The target is a UspA domain-containing protein from Liquorilactobacillus vini.

Target sequence: MMKENQPPQLLVCLSNSASNRQTLRLAADLAAGRQAKLSGIYISQSSTLVNDPGLLANFRLAEDLGMKITILYGTDRVHLLSEYAKQKKITTLIYERGYLKG

Starting antibody Fv, with each chain numbered sequentially: VH: EVQLVQSGAEVKKPGESLKISCKASGYTYDYNVIGWVRQMPGKGLEWMGIIDIGDSDTRYSPSFQGQVTISADKSISTAYLQWSSLKASDTAMYYCARMKPFSNAFEYWGQGTLVTVSS VL: DIQMTQSPSSLSASVGDRVTITCQASQDIINQLNWYQQKPGKAPKLLIYDADDLETGVPSRFSGSGSGTDFTLTISSLQPEDIATYYCQQLDIQPLYTFGQGTKVEIK

Structure prediction before any mutation:
Amino acid sequence: MMKENQPPQLLVCLSNSASNRQTLRLAADLAAGRQAKLSGIYISQSSTLVNDPGLLANFRLAEDLGMKITILYGTDRVHLLSEYAKQKKITTLIYERGYLKG
Amino acid sequence: EVQLVQSGAEVKKPGESLKISCKASGYTYDYNVIGWVRQMPGKGLEWMGIIDIGDSDTRYSPSFQGQVTISADKSISTAYLQWSSLKASDTAMYYCARMKPFSNAFEYWGQGTLVTVSS
Amino acid sequence: DIQMTQSPSSLSASVGDRVTITCQASQDIINQLNWYQQKPGKAPKLLIYDADDLETGVPSRFSGSGSGTDFTLTISSLQPEDIATYYCQQLDIQPLYTFGQGTKVEIK
Repeated sequence: MMKENQPPQLLVCLSNSASNRQTLRLAADLAAGRQAKLSGIYISQSSTLVNDPGLLANFRLAEDLGMKITILYGTDRVHLLSEYAKQKKITTLIYERGYLKG
Repeated sequence: EVQLVQSGAEVKKPGESLKISCKASGYTYDYNVIGWVRQMPGKGLEWMGIIDIGDSDTRYSPSFQGQVTISADKSISTAYLQWSSLKASDTAMYYCARMKPFSNAFEYWGQGTLVTVSS
Repeated sequence: DIQMTQSPSSLSASVGDRVTITCQASQDIINQLNWYQQKPGKAPKLLIYDADDLETGVPSRFSGSGSGTDFTLTISSLQPEDIATYYCQQLDIQPLYTFGQGTKVEIK
């Protein structure tokens, strides 16, 4: 059975890191070049209400770049990301160095 | 088929303790986060907190922090909402709801537990 | 903390009418807004998640729109079974869930 009309599914991980803005822009360039669907995900590990202007700025950039944003809460980032990617049939995961370690 | 079944209605007096339950069934993946929502008579919905049944990671609304205890028993896929000392103002309908995987919306809701606290 | 303001608090419309309900957040919540329907005596039911995604099994006459601070739930052709109270619910980037005060929809 042949697959038809299935664009690549790119998922970019959001964070409040300084390098996340460059990662978001790279992801957008990659998606445009591949004619791929682009979405973003943030996995919050906070148990309290925290206002983070840097994170909000990255969310706004992601939205301006055309990403649909998903926010999840949990402590096991790798597990949550793996299950999400599997369910949404993500073909490419984009993140900055060190994201999965921390 | 996903179902959330809550414990039955309660009639209590001020100062009494109470623990109500929400049993989740029909799930096939590891992500199982249950929220508790209060609805006072004639009023809107109020989020109380959430718990991940798998690891008991618990988050409270600031309005309810210290007022109730949310807990879980992973072995029977059950979340709990508990008061150590009920007040008349705790009279309300209490819903549990399961968070939709990957969107943080409350997708499935229990039938509600009516708690009446009166002298 | 984020305040959610729904408008109107109640409305009355005829079957077949287009109905719009708005929800305004006191600060930018991107697309983190959900809509629920609660019929009298029943538990709430999810209609729309992440601003504009229709939940499985919800009739296509329901739609959501908006991003940032201003969000709209639209019922394209009101039906008798749509008598309910509708709630928006936001999630800020910390896990604080806030419901709007509700919009009661009645049939004329």

Nothing was measured at the bench, so every structure and every effect on binding below is a model's prediction.

The first mutant combined heavy-chain Phe102Glu with light-chain Gln32Leu and Gln94Ser. Phe102, in CDR-H3, had rested on target Leu72, Glu83, Tyr84 and Gln87, while Gln32 touched target Ile71 and Gln94 touched target Thr48. Predicted binding was reduced. The model could not place the mutant reliably, leaving no contacts to show which change mattered.

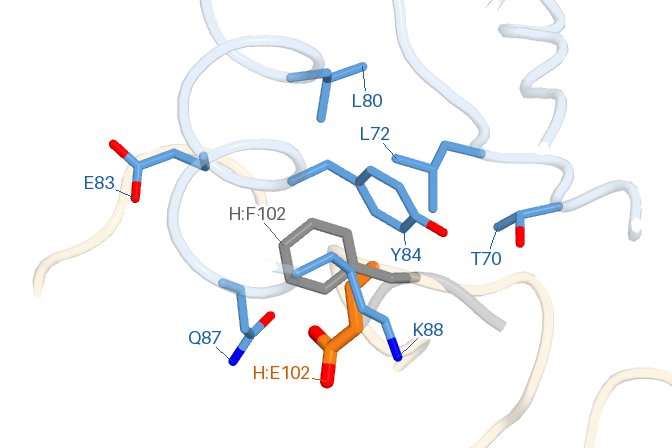
Heavy-chain Phe102Glu near target Leu72, Glu83, Tyr84 and Gln87, with the old side chain gray, the new one orange and target residues blue. The close-ups each come from a single predicted structure, whose polar contacts are dashed; the description keeps to bonds found in a majority of the models.

Heavy-chain Phe102Ile was next, with light-chain Asp28Glu in CDR-L1, where the aspartate formed a salt bridge with target Arg60. Computed binding went down relative to the starting design, and the pose was uncertain. Keeping hydrophobicity and charge may not have made up for altering shape and reach.

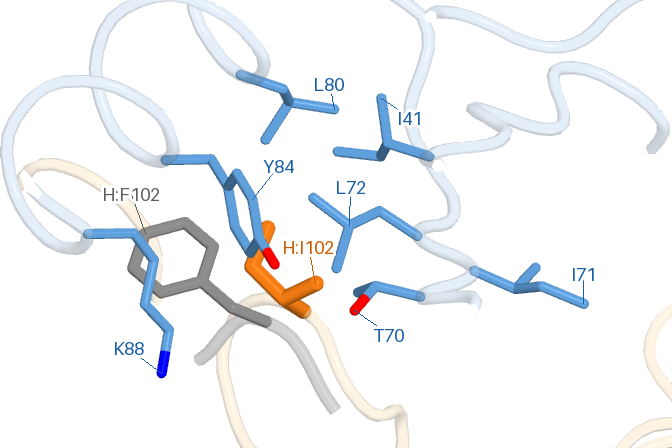
Heavy-chain Phe102Ile, laid onto the earlier design's pose, near target Leu72, Leu80 and Tyr84.

Heavy-chain Asp55Leu, Arg59Met and Phe102Leu followed. In CDR-H2, Asp55 had no regular partner and Arg59 leaned on target Ser47. This mutant was predicted to bind more weakly. No dependable pose emerged, though stripping polar groups from beside the target's serine-rich loop could have contributed.

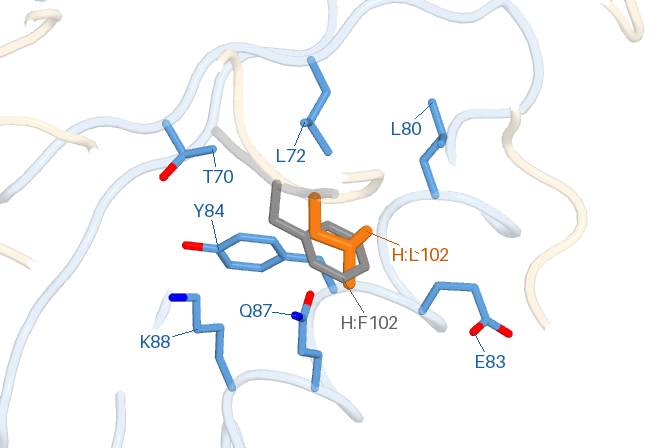
Heavy-chain Phe102Leu near target Leu72, Glu83, Tyr84 and Gln87.

Heavy-chain Phe102Gly came with light-chain Asp92Glu and Leu96Phe, both in CDR-L3. Asp92 had only grazed target Leu49 and Tyr73, and Leu96 made no lasting contact. The predicted effect was negative, with no trustworthy placement. Glycine removes the side chain and loosens a loop, but its role could not be separated from the others.

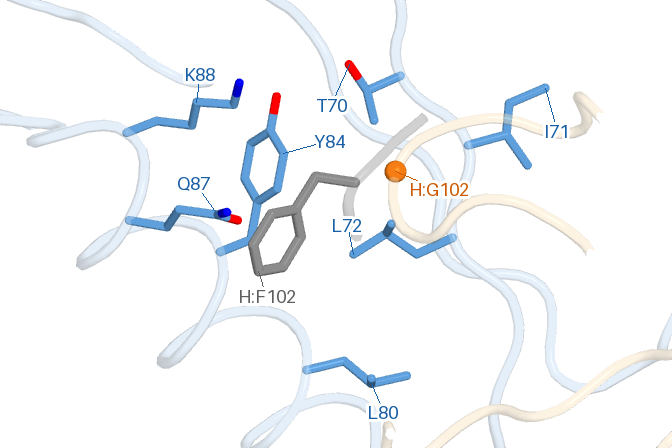
Heavy-chain Phe102Gly near target Leu72, Tyr84 and Gln87.

Heavy-chain Phe102Asn and light-chain Asp28Asn put amides in place of the ring beside target Tyr84 and the acid paired with target Arg60. By the model, this mutant was less likely to bind. Its position was unresolved, but a neutral asparagine cannot form that salt bridge, which may have counted.

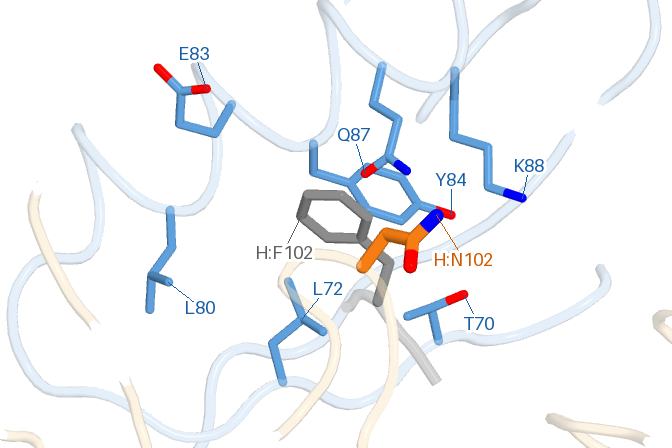
Heavy-chain Phe102Asn near target Leu72, Glu83, Tyr84 and Gln87.

Another mutant joined heavy-chain Asn104Lys to light-chain Asp53Glu. Asn104, in CDR-H3, hydrogen-bonded to the backbone of target Ile71 and lay against target Tyr73, while Asp53, in CDR-L2, formed a salt bridge with target Lys68. Computed binding fell, and the model found no convincing arrangement. A long, charged lysine is plausibly a poor substitute for a short amide at the edge of a strand.

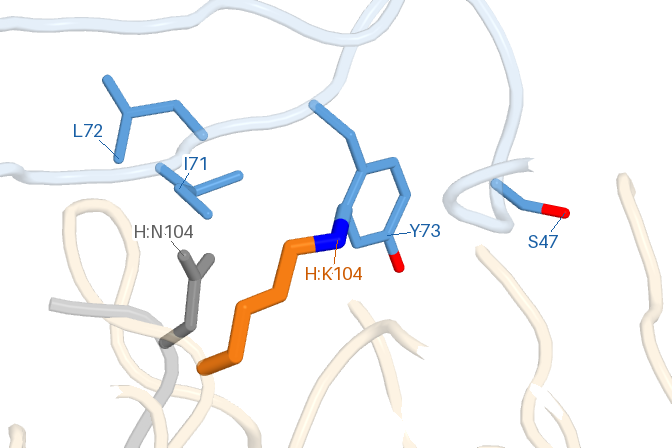
Heavy-chain Asn104Lys near target Ile71, Leu72 and Tyr73.

Heavy-chain Asp30Gly in CDR-H1 and Pro101Leu in CDR-H3 altered residues that merely brushed target His79 and Gln87, respectively. The mutant was predicted to bind more weakly and had no reliable pose. Such faint contacts do not explain the result, although both changes could make the loops more flexible.

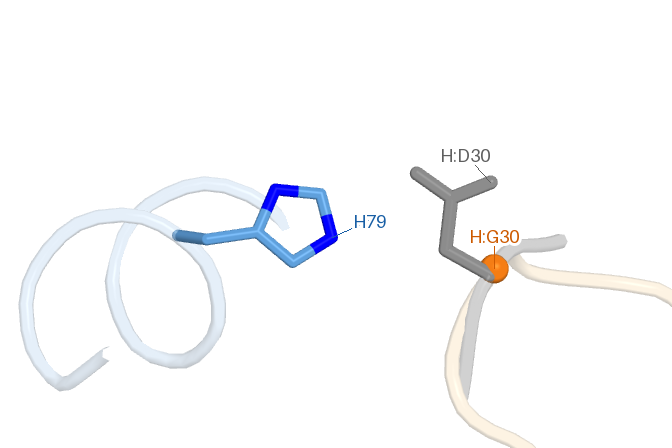
Heavy-chain Asp30Gly, laid onto the earlier design's pose, near target His79.

Heavy-chain Asn104Ile was paired with light-chain Asp28Asn, changing the partners of target Ile71 and Arg60. The predicted effect was negative, and the starting design remained the best so far. The pose was again in doubt. Isoleucine's side chain cannot hydrogen-bond to the target backbone, so this mutant probably gave up that link along with the salt bridge.

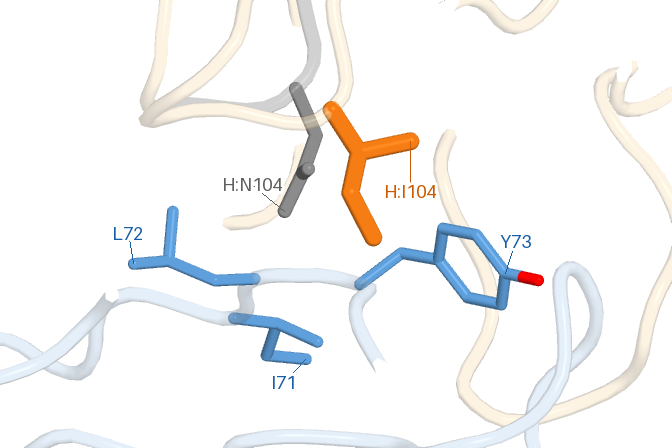
Heavy-chain Asn104Ile near target Ile71, Leu72 and Tyr73.

Light-chain Ile30Phe and Asp50Glu came next. Ile30, in CDR-L1, sat against Phe59 and Glu63 on a target helix, and Asp50, in CDR-L2, made a backbone hydrogen bond with target Lys68. Predicted binding was improved, making this the best design so far. Phe30 kept the helix contacts and added target Arg60. Glu50 kept its backbone bond, packed against target Lys68 and Thr70, and hydrogen-bonded to Thr70. The broader ring and longer acid probably reached surface their predecessors missed, though neither was tested alone. Heavy-chain contacts shifted too, with Tyr29 meeting target Glu83 and Tyr31 engaging target Tyr73 as Asn104 left it.

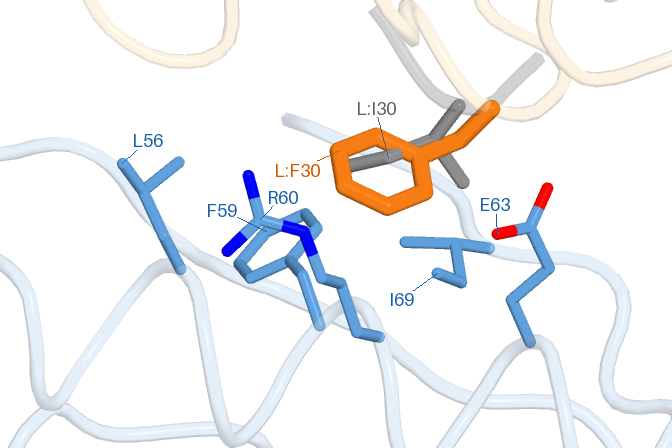
Light-chain Ile30Phe near target Leu56, Phe59, Arg60, Glu63 and Ile69.

On that new background came light-chain Asp52Gln, Leu91Tyr and Gln94Tyr. Asp52 had a salt bridge with target Lys68, while in CDR-L3, Leu91 touched target Ile71 and Gln94 touched target Leu49. Computed binding dropped sharply, and no credible pose was found. The lost charge, crowding by the tyrosines, or both could be responsible.

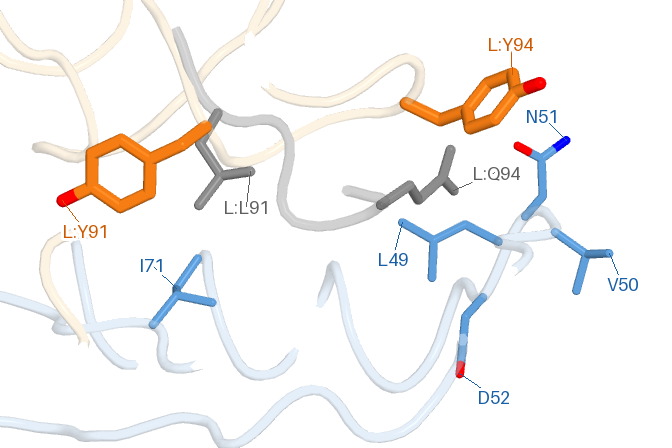
Light-chain Gln94Tyr and Leu91Tyr, laid onto the earlier design's pose, near target Leu49, Val50 and Ile71.

Heavy-chain Pro101Ile and Phe102Glu were then combined with light-chain Gln94Asn. In the best design so far, Pro101 had no stable contact, Phe102 lay on target Glu83, Tyr84 and Gln87, and Gln94 met target Leu49. This mutant was predicted to bind more tightly, and its changes were carried forward. Ile101 packed on target Glu83, and Glu102 lay against target Gln87 and Lys88. Asn94 touched target Val50 and hydrogen-bonded to its backbone, while heavy-chain Tyr29 and Tyr31 lost their recently gained packing. Phe102Glu had also been in the first mutant, so its value seems to depend on context. Perhaps Ile101 took over some packing, leaving the glutamate near a positive lysine.

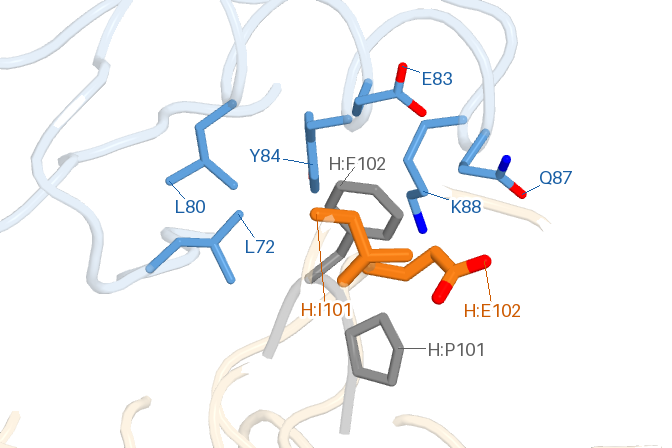
Heavy-chain Phe102Glu and Pro101Ile near target Glu83, Tyr84, Gln87 and Lys88.

Heavy-chain Arg59Ser and light-chain Asp52Phe replaced an arginine lying along target Ser46 and Ser47 and an aspartate paired with target Lys68. The predicted effect was strongly negative. Ser59 scarcely reached Ser47, and Phe52 found no consistent partner. Light-chain Glu50 gained a salt bridge with Lys68, apparently too little to offset the lost reach and charge.

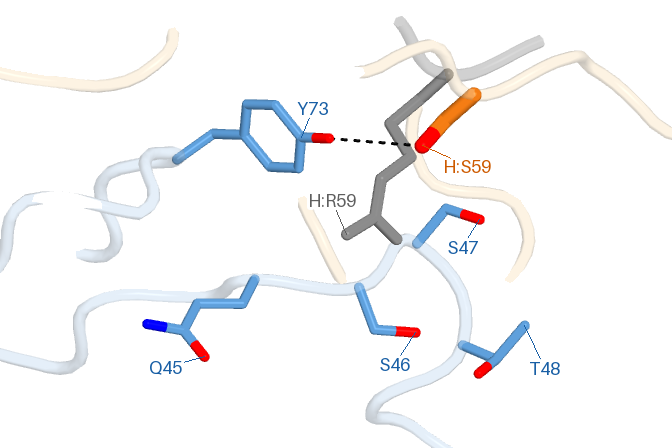
Heavy-chain Arg59Ser near target Gln45, Ser46, Ser47 and Tyr73.

The next mutant carried light-chain Gln32Leu and Leu96Arg. Gln32, in CDR-L1, hydrogen-bonded to the backbone of target Ile69 and touched target Ile71, whereas Leu96 had no steady partner. Computed binding went up, and this became the best design so far. Leu32 gave up the hydrogen bond but packed on both isoleucines, and Arg96 reached target Leu49. Heavy-chain Ile101 and Asn104 gained target Leu72, heavy-chain Asp30 made a backbone hydrogen bond with target Glu83, and light-chain Glu50 lost its packing on target Thr70. Leucine plausibly suits this hydrophobic strand, although it had not rescued the first mutant and the credit may belong partly to Arg96.

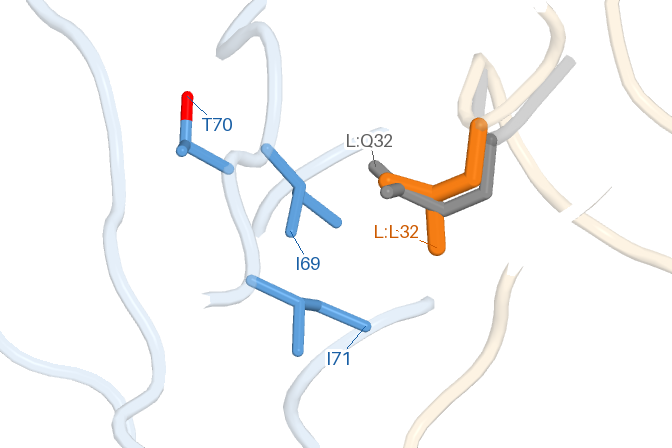
Light-chain Gln32Leu near target Ile69, Thr70 and Ile71.

Heavy-chain Val33Phe was tried with light-chain Ile93Gln. Val33, in CDR-H1, made no regular contact. Ile93, in CDR-L3, nestled among target Tyr42, Leu55, Leu56 and Phe59, with a backbone hydrogen bond to target Ser44. By the model, the mutant was far less likely to bind. Gln93 only skimmed target Val50 and Leu56, and heavy-chain Tyr29 and Asp30 lost contacts with the helix bearing target His79 to Gln87. Phe33 reached target Tyr73 and heavy-chain Ile101 gained target Leu80, but vacating the hydrophobic pocket probably outweighed these gains.

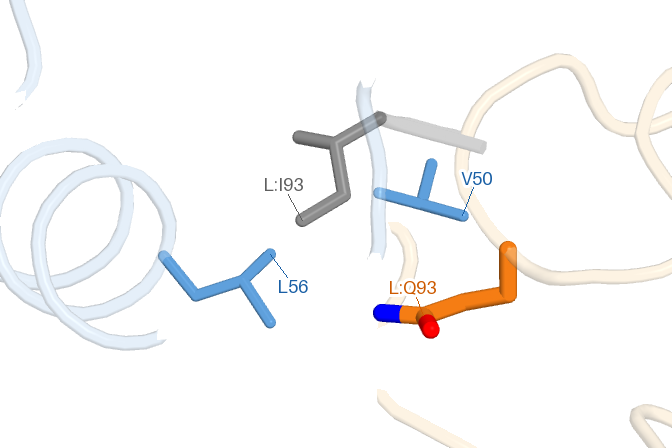
Light-chain Ile93Gln near target Val50 and Leu56, with the old binder laid onto the new pose.

Heavy-chain Glu102Phe, with light-chain Leu32Gln and Arg96Leu, restored three starting residues. Glu102 had been touching target Gln87 and Lys88, Leu32 target Ile69 and Ile71, and Arg96 target Leu49. Predicted binding was greatly reduced. Phe102 returned to target Glu83, Tyr84 and Gln87, and Gln32 regained its hydrogen bond, but Leu96 lost contact. Heavy-chain Met99 picked up target Tyr73, while heavy-chain Asp30 lost its packing on target His79 and its backbone bonds to His79 and Glu83. This suggests that the replaced residues mattered as a group, possibly by helping to seat CDR-H1.

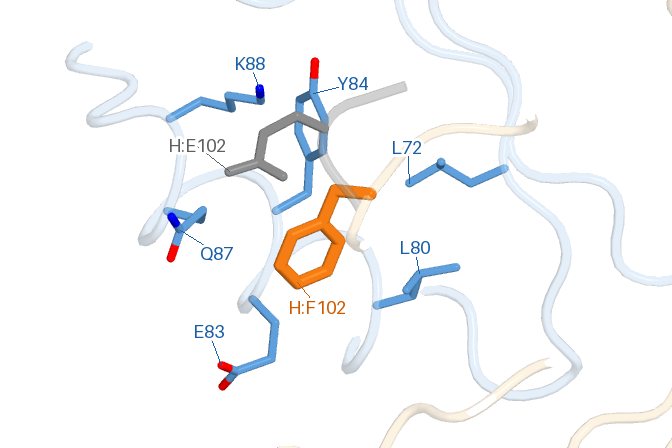
Heavy-chain Glu102Phe near target Glu83, Tyr84, Gln87 and Lys88.

The best design overall carried heavy-chain Pro101Ile and Phe102Glu with light-chain Ile30Phe, Gln32Leu, Asp50Glu, Gln94Asn and Leu96Arg. It was predicted to bind far more tightly than the start, with a confidently modelled interface.

Final sequence: VH: EVQLVQSGAEVKKPGESLKISCKASGYTYDYNVIGWVRQMPGKGLEWMGIIDIGDSDTRYSPSFQGQVTISADKSISTAYLQWSSLKASDTAMYYCARMKIESNAFEYWGQGTLVTVSS VL: DIQMTQSPSSLSASVGDRVTITCQASQDIFNLLNWYQQKPGKAPKLLIYEADDLETGVPSRFSGSGSGTDFTLTISSLQPEDIATYYCQQLDINPRYTFGQGTKVEIK

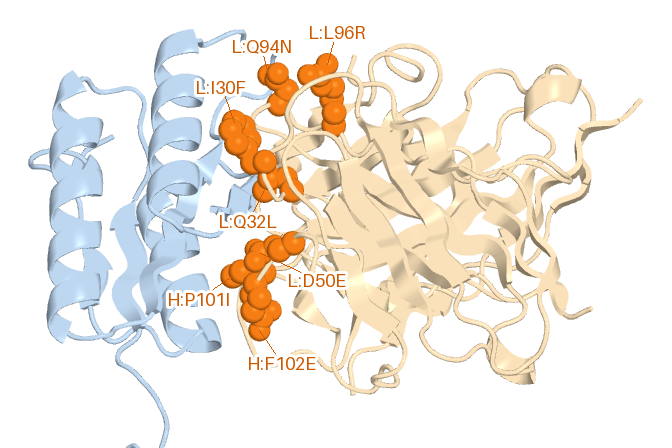
The whole final complex, with the target pale blue, the binder pale orange and side chains that differ from the start as orange spheres.

The predictions favor hydrophobic side chains on the target's helix and neighboring strands: light-chain Ile93 among target Tyr42, Leu55, Leu56 and Phe59, Phe30 along the same helix, and Leu32 and Leu91 on target Ile71. They also favor light-chain acids, with Asp28 facing target Arg60, Asp52 and Asp53 facing Lys68, and Glu50 reaching Thr70. Short amides suit the exposed target backbone, as with heavy-chain Asn104 at Ile71 and light-chain Asn31 at Ile69 and Asn94 at Val50. Long arginines at heavy-chain 59 and light-chain 96 reach the target loop around Ser47 and Leu49. Against the helix bearing target Glu83 to Lys88, the model prefers heavy-chain Ile101 beside Glu102, with Asp30 holding target His79.

The predictions argue against a polar residue at light-chain 93, removing the acids at light-chain 28 or 52, tyrosines at light-chain 91 and 94, shortening heavy-chain Arg59, or replacing heavy-chain Asn104. Replacing heavy-chain Phe102 was favored only in the company of other changes that added contacts. Because every mutant combined changes, each preference for a single position remains an inference.